The target is an XRE family transcriptional regulator from Alphaproteobacteria, or possibly one domain of it. The site is a patch of helices and loops where hydrophobic side chains lie among charged ones, and the design facing it is a 94-residue helical minibinder. All structures and outcomes here are computed, and none comes from a binding measurement.

Target sequence: MNFEQKEALARTRKSDPEAIRARLKAARVVVGLGQKEFAEAVQVKQTTYNSQEIKGRPSLEVIRYLHTNHRIDANFILFGDFVQLPGDIQTALFEALSSHD

Starting binder: SKKEERAQKIADAFEQILRALLARVMSYAKKGGTLKQIDALIKAIKKTMKAVDKQIEKNKGSKKLFGKFEALGFALEIALDLKKLLKAEEKAKQ

In silico complex, binder last:
Amino acid sequence: MNFEQKEALARTRKSDPEAIRARLKAARVVVGLGQKEFAEAVQVKQTTYNSQEIKGRPSLEVIRYLHTNHRIDANFILFGDFVQLPGDIQTALFEALSSHD
Amino acid sequence: SKKEERAQKIADAFEQILRALLARVMSYAKKGGTLKQIDALIKAIKKTMKAVDKQIEKNKGSKKLFGKFEALGFALEIALDLKKLLKAEEKAKQ
């Protein structure tokens, strides 16, 4: 996958709710947890997390959890930037993004 | 088209501002910050949102500018969450 294909898949420079939702869902898939288990790991109510994922508007707690525990930073979630991420994380994220297209 | 190129250039400029604002929010979330600092940041985010809104009006139909407004709204929510946490920490010390 070349750079332009990666940008298209990550929706780089797009910050609409659908782009953020796609990246947030991919991040959760990389963590390896369903919505219930992910909400429990972040210590947020499942219904609250499910709403955040649907709306593409994760809370500070979710963003900090992904960065601190899984090395997926806010620049990926908000902007679709990926070159700053560790190589293993990039590979996993693009695999997750590809499975939904 | 020249309209699309101008809207893209404006969106790119707001993207740089948004990235700086987000970096500041996340720095305060990681290292701590004061209520004065977070209030100043919230004000800056809101001012930037008003500026983007004016540009959306001038560039009717620009999805790229709507995207920046939505991203700023997201950055604002994160900053407001941080303010709540800082307030709770201050109250717990009293």

At the outset, the binder's helix 1 lies against the target's Phe79, Leu78 and Ala74, while helix 3 covers the target's Ile20, Arg57 and Leu60. Both helices reach the target's Ile63. Every swap is made in the binder, and each variant is compared with the incumbent, the best design up to that point.

Changing alanine 29 to leucine, in helix 1, is predicted to weaken binding greatly. Ala29 makes a backbone hydrogen bond to the target's Arg64, and the variant has no reliable placement on the target. Leucine has the same backbone groups, so the likely trouble is bulk that prevents the close approach this bond needs.

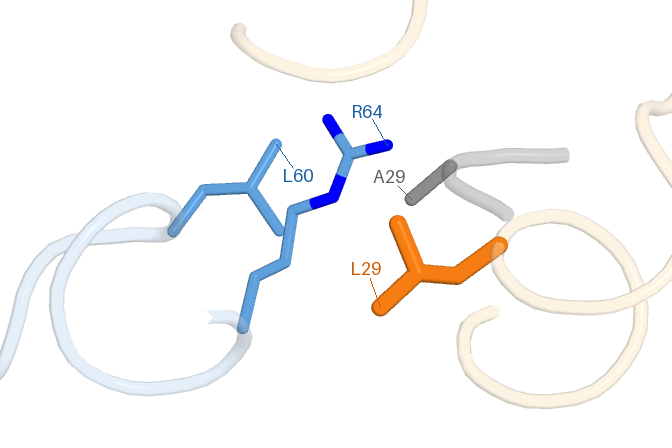
Alanine 29 to leucine near the target's Leu60 and Arg64, with the old side chain in gray, the new one in orange and target residues in blue. Only one of the repeated predictions is pictured each time, with dashes for its possible hydrogen bonds; the discussion ignores those that don't recur across predictions.

With leucine 82 to isoleucine, in helix 3, predicted affinity decreases. Leu82 rests against the target's Leu60, whereas the isoleucine version does not dock convincingly. The side chains are equal in size, but isoleucine branches next to the backbone, which may give it the wrong shape for this contact.

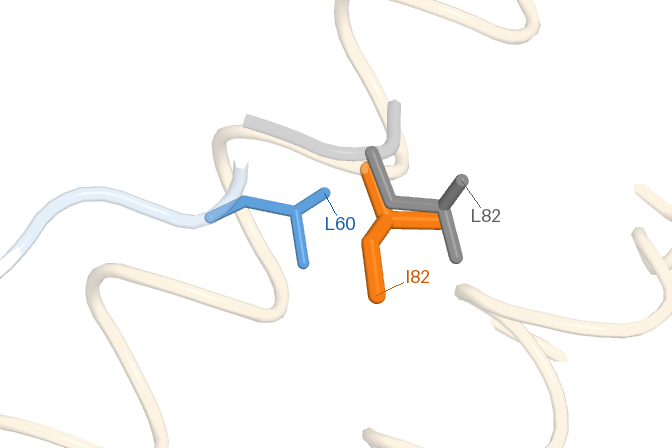
Leucine 82 to isoleucine, with the target's Leu60.

The variant carrying aspartate 81 to leucine is expected to be a much weaker binder. In helix 3, the binder's Asp81 lies against the target's Leu60 and hydrogen bonds to its backbone, although it also sits near the like-charged Glu61. Leucine would remove that repulsion, but its side chain cannot hydrogen bond, and the binding geometry becomes uncertain. The polar contact appears to be worth more than the repulsion costs.

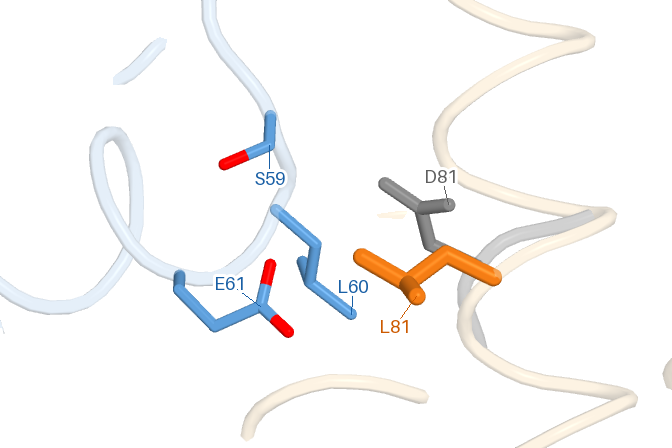
Aspartate 81 to leucine beside the target's Ser59, Leu60 and Glu61.

Pairing glutamate 70 to lysine with leucine 82 to valine, both in helix 3, sharply reduces predicted binding. Glu70 normally contacts the target's Pro17 and Leu82 its Leu60, but no dependable complex emerges for the pair. Valine shares isoleucine's early branch and may fit poorly for the same reason, though its effect cannot be separated from the charge reversal.

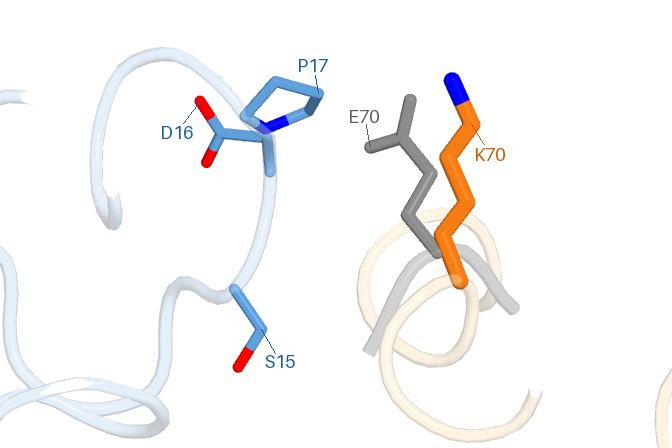
Glutamate 70 to lysine near the target's Ser15, Asp16 and Pro17.

For phenylalanine 74 to tryptophan, predicted binding is essentially unchanged. From helix 3, Phe74 nestles among the target's Ile20, Arg57, Pro58, Ile63 and Leu78. Tryptophan keeps all of these except Ile63 and adds a hydrogen bond to the backbone of Pro58. However, the binder's Glu77 loses its salt bridge to Arg57, and its Ile78 leaves Ile63. Gains and losses seem to cancel, and phenylalanine stays.

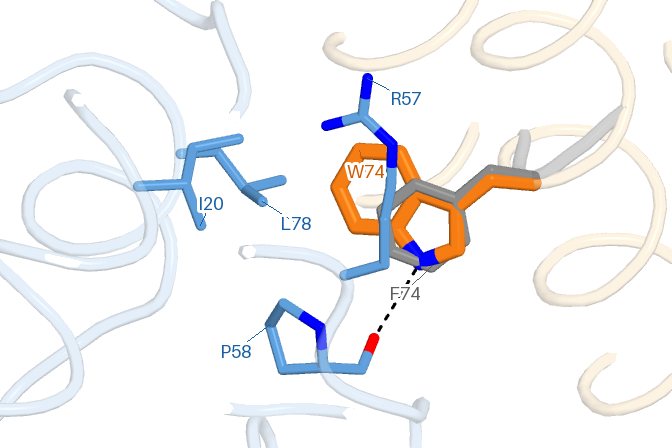
Phenylalanine 74 to tryptophan among the target's Ile20, Arg57, Pro58 and Leu78.

The modelled interaction gets much weaker when the swap is isoleucine 78 to tyrosine. This helix 3 isoleucine fits against the target's Leu60 and Ile63, and the tyrosine variant finds no clear way to sit. A long, rigid ring with a polar tip is probably too much for a space suited to a compact aliphatic group.

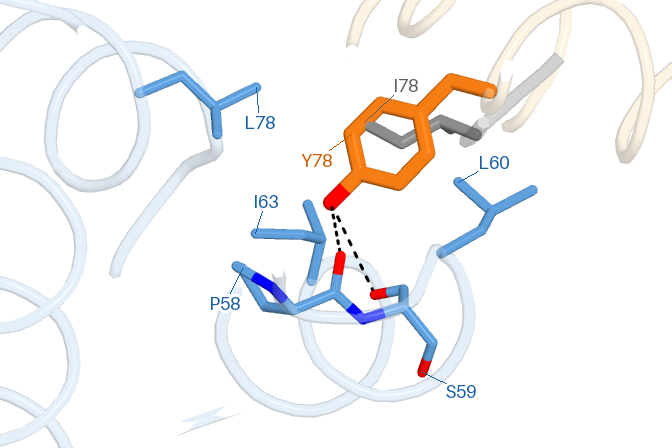
Isoleucine 78 to tyrosine, with the target's Pro58, Ser59, Leu60, Ile63 and Leu78.

Back in helix 1, arginine 19 to phenylalanine causes a large decrease in predicted affinity. Arg19 does two jobs, lying against the target's Phe79 and forming a salt bridge with the target's Asp81. The variant's position cannot be trusted, but chemically a phenyl ring could replace only the packing, leaving the charge unanswered.

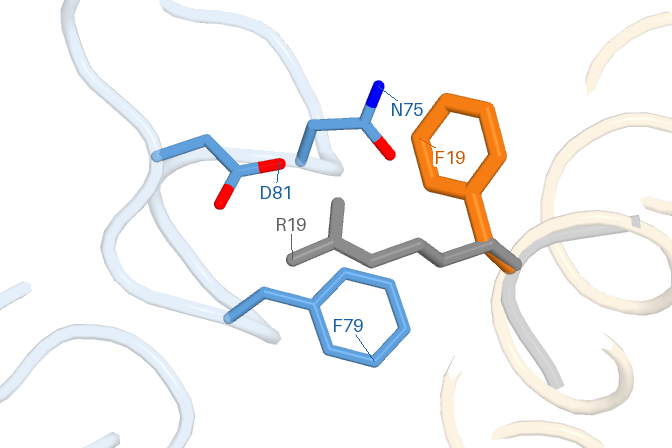
Arginine 19 to phenylalanine near the target's Asn75, Phe79 and Asp81.

Swapping leucine 85 to isoleucine, in helix 3, is predicted to strengthen binding. Both side chains only graze the target's Leu60 and Arg64, so the contacts do not explain the difference. This variant becomes the incumbent.

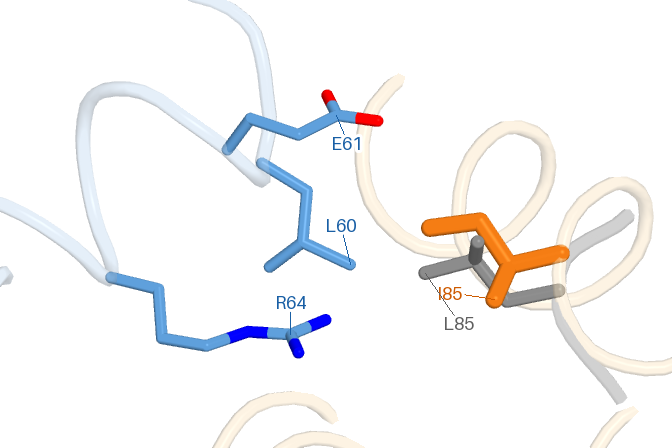
Leucine 85 to isoleucine beside the target's Leu60, Glu61 and Arg64.

With glutamine 8 to histidine and leucine 22 to proline together in helix 1, the design is expected to be a far weaker binder. Gln8 has no lasting contact with the target, while Leu22 lies against the target's Leu78 and Phe79. The variant yields no credible complex. Proline is the natural suspect, since it disrupts helices and shortens a packing side chain, but neither swap is tested alone.

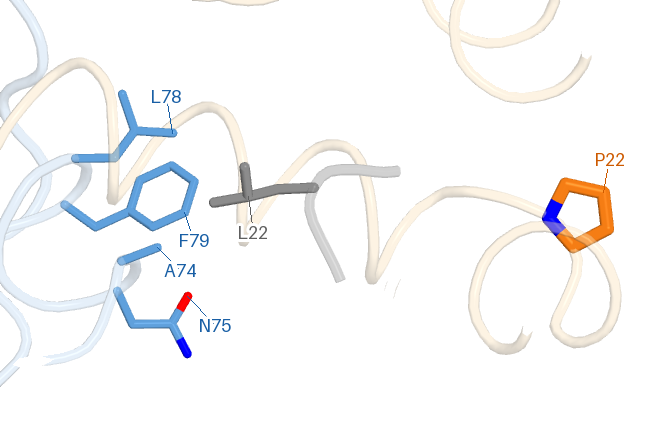
Leucine 22 to proline, with the target's Ala74, Asn75, Leu78 and Phe79.

Predicted binding is heavily reduced by leucine 18 to isoleucine. Leu18, in helix 1, leans on the target's Phe79, and with isoleucine the docking becomes unreliable. As at binder position 82, moving the branch toward the backbone may spoil a close fit.

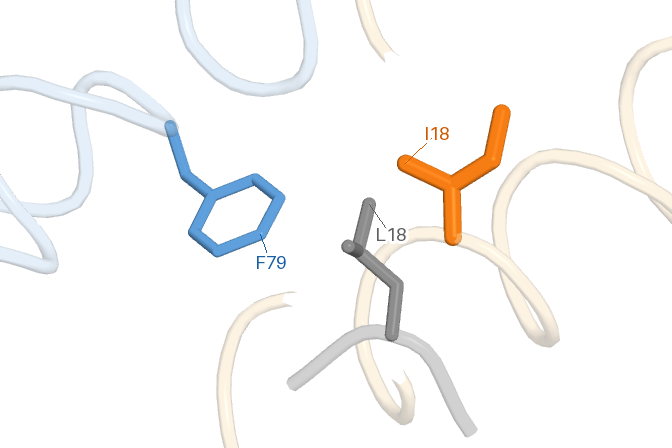
Leucine 18 to isoleucine next to the target's Phe79.

One turn earlier, glutamate 15 to lysine makes the modelled interaction far weaker. In the incumbent, Glu15 only brushes the target's Arg13 and Phe79, and the lysine variant has no well-defined placement. Such light contact explains little, although a positive charge near Arg13 could plausibly be repelled.

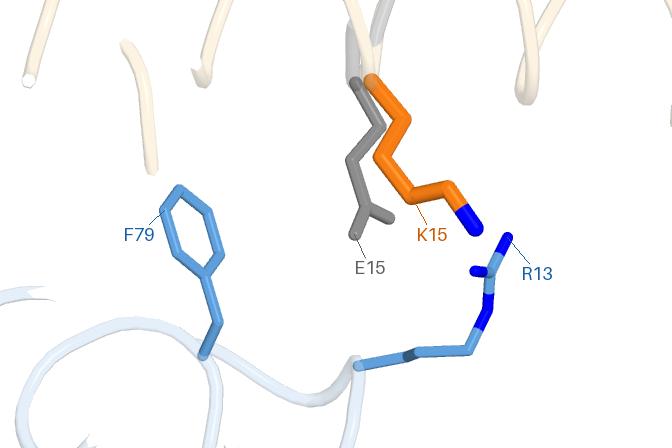
Glutamate 15 to lysine near the target's Arg13 and Phe79.

The combination of leucine 22 to glutamate and phenylalanine 74 to methionine is predicted to weaken binding severely. It puts a charge where helix 1 met the target's Leu78 and Phe79, and a flexible chain where the helix 3 ring met the target's Ile20, Arg57, Pro58 and Leu78. No trustworthy arrangement results, and either swap could be responsible.

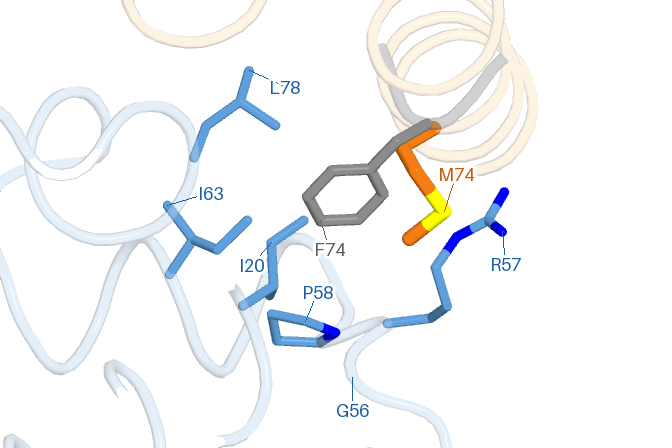
Phenylalanine 74 to methionine among the target's Ile20, Gly56, Arg57, Pro58, Ile63 and Leu78.

Predicted affinity decreases steeply with arginine 19 to tryptophan. Arginine's packing on the target's Phe79 and its salt bridge to the target's Asp81 again give way to an uncertain complex. With both aromatics faring alike, this position seems to need the positive charge, a slender flexible chain, or both.

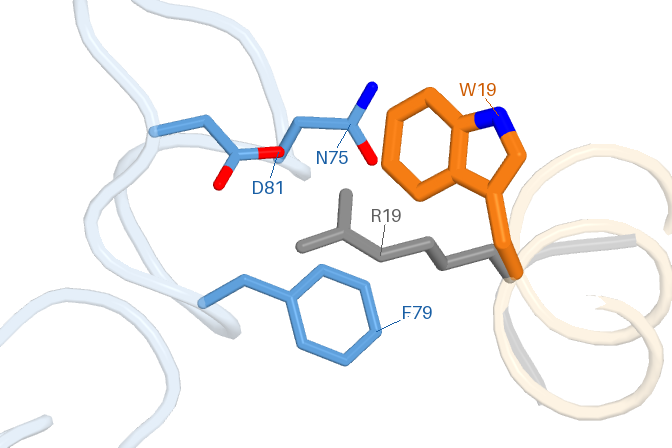
Arginine 19 to tryptophan near the target's Asn75, Phe79 and Asp81.

When lysine 30 to glutamate is combined with alanine 71 to aspartate, predicted binding is improved. In helix 1, Lys30 had no persistent target contact, and Glu30 just reaches the target's His67. In helix 3, Ala71 skimmed the target's Ser15, while Asp71 forms a salt bridge with the target's Arg57. The binder also shifts: its Met26 gains the target's Leu78, its Leu18 leaves Phe79, and its Ile78 leaves Ile63. The salt bridge is an appealing explanation, but neither swap is isolated. Both join Ile85 in the incumbent.

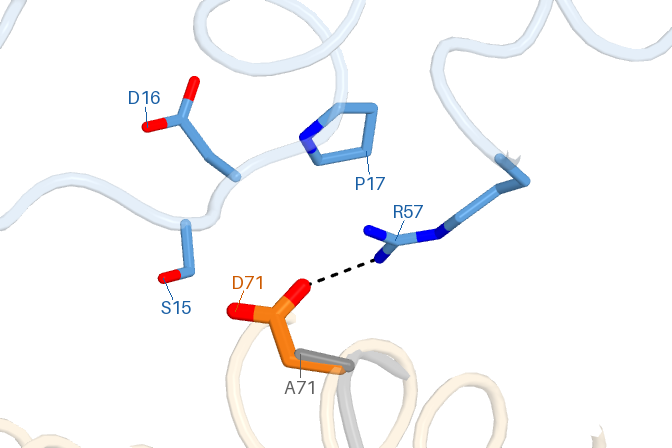
Alanine 71 to aspartate, with the target's Ser15, Asp16, Pro17 and Arg57.

Serine 27 to lysine, in helix 1, is expected to give a much weaker binder. Ser27 makes no regular contact with the target, yet the lysine variant lacks a dependable binding mode. The contacts offer no explanation.

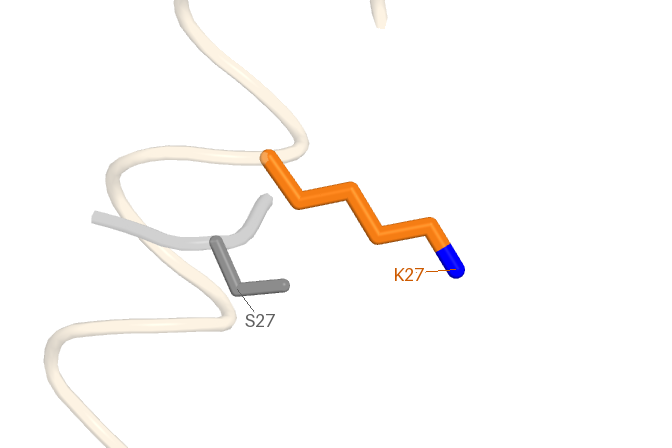
Serine 27 to lysine, with no target residue close enough to draw.

With alanine 11 to phenylalanine, the modelled interaction gets weaker. This helix 1 position has no stable target contact with either side chain. The ring therefore adds hydrophobic bulk without finding a partner on the target, and any cost is presumably indirect.

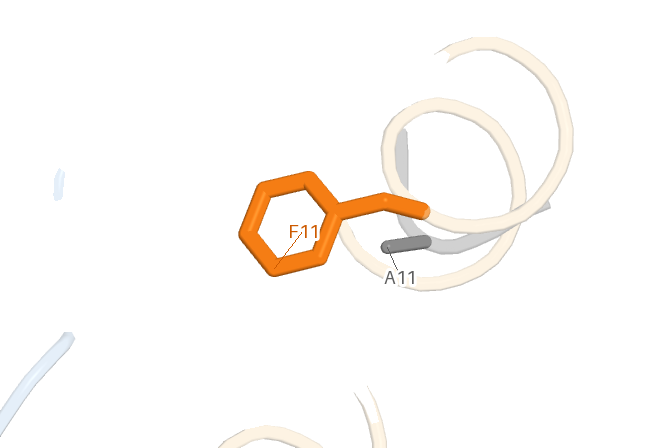
Alanine 11 to phenylalanine, with no target residue in range.

Changing lysine 83 to leucine, in helix 3, brings a large increase in predicted affinity. Neither side chain holds a contact with the target, but the binder settles differently. Its Asp12 and Glu15 gain salt bridges to the target's Arg13, and its Leu18 returns to Phe79. Meanwhile the binder's Met26 leaves the target's Leu60 and Leu78, and its Asp71 loses the bridge to Arg57. Leucine may alter how the binder's helices pack together, though that is only an inference. The swap is kept.

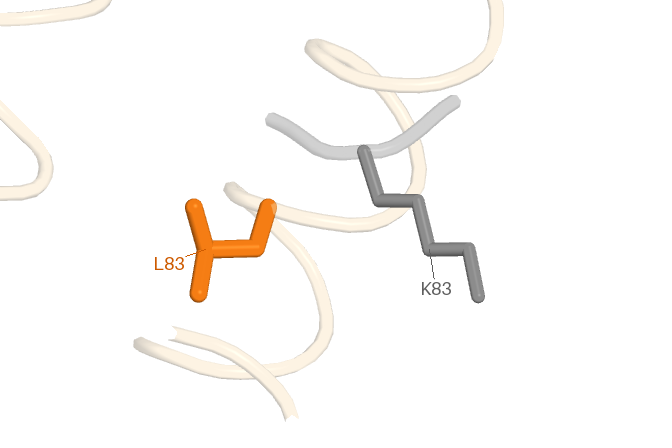
Lysine 83 to leucine, with no target residue near enough to show.

That variant is the best overall. It carries lysine 30 to glutamate, alanine 71 to aspartate, lysine 83 to leucine and leucine 85 to isoleucine. Its interface is modelled with confidence, and it is expected to be a much stronger binder than the starting design.

Final binder: SKKEERAQKIADAFEQILRALLARVMSYAEKGGTLKQIDALIKAIKKTMKAVDKQIEKNKGSKKLFGKFEDLGFALEIALDLLKILKAEEKAKQ

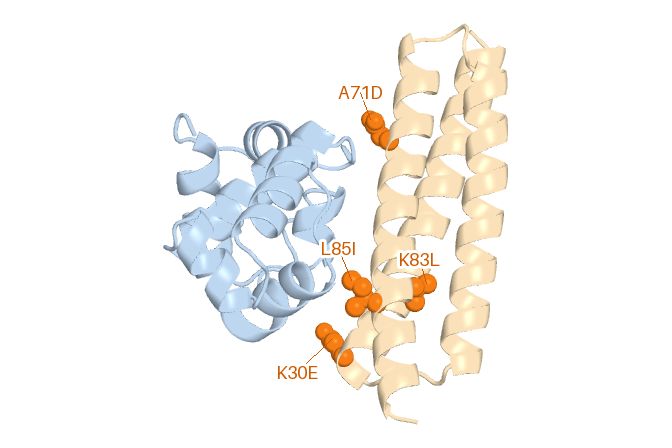
The whole final complex, with the target in pale blue, the binder in pale orange and side chains that differ from the start as orange spheres.

For this target, the predictions favor a closely fitted hydrophobic center. On binder helix 1, that means leucines at 18 and 22 against the target's Phe79, Met26 against Ile63 and Ala74, and a small residue at 29 so the backbone can reach Arg64. On helix 3, it means an aromatic at 74 by the target's Ile20 and Arg57, a compact aliphatic at 78, and Leu82, Ile85 and Leu86 around the target's Leu60.

Around that center, the models favor complementary charges. The binder's Arg19 pairs with the target's Asp81. The target's arginines meet binder acids: Asp12 and Glu15 at Arg13, Glu77 and Asp81 at Arg57, and Glu89 at Arg64. Of these binder residues, only 15, 19 and 81 are probed by swaps.

The predictions argue against aromatics at binder positions 11, 19 and 78, leucine at 29 or 81, lysine at 15 or 27, and isoleucine at 18 or 82. They do favor isoleucine at 85, leucine at 83 and the acidic pair at 30 and 71, so positions at or beyond the edge of the interface deserve attention too.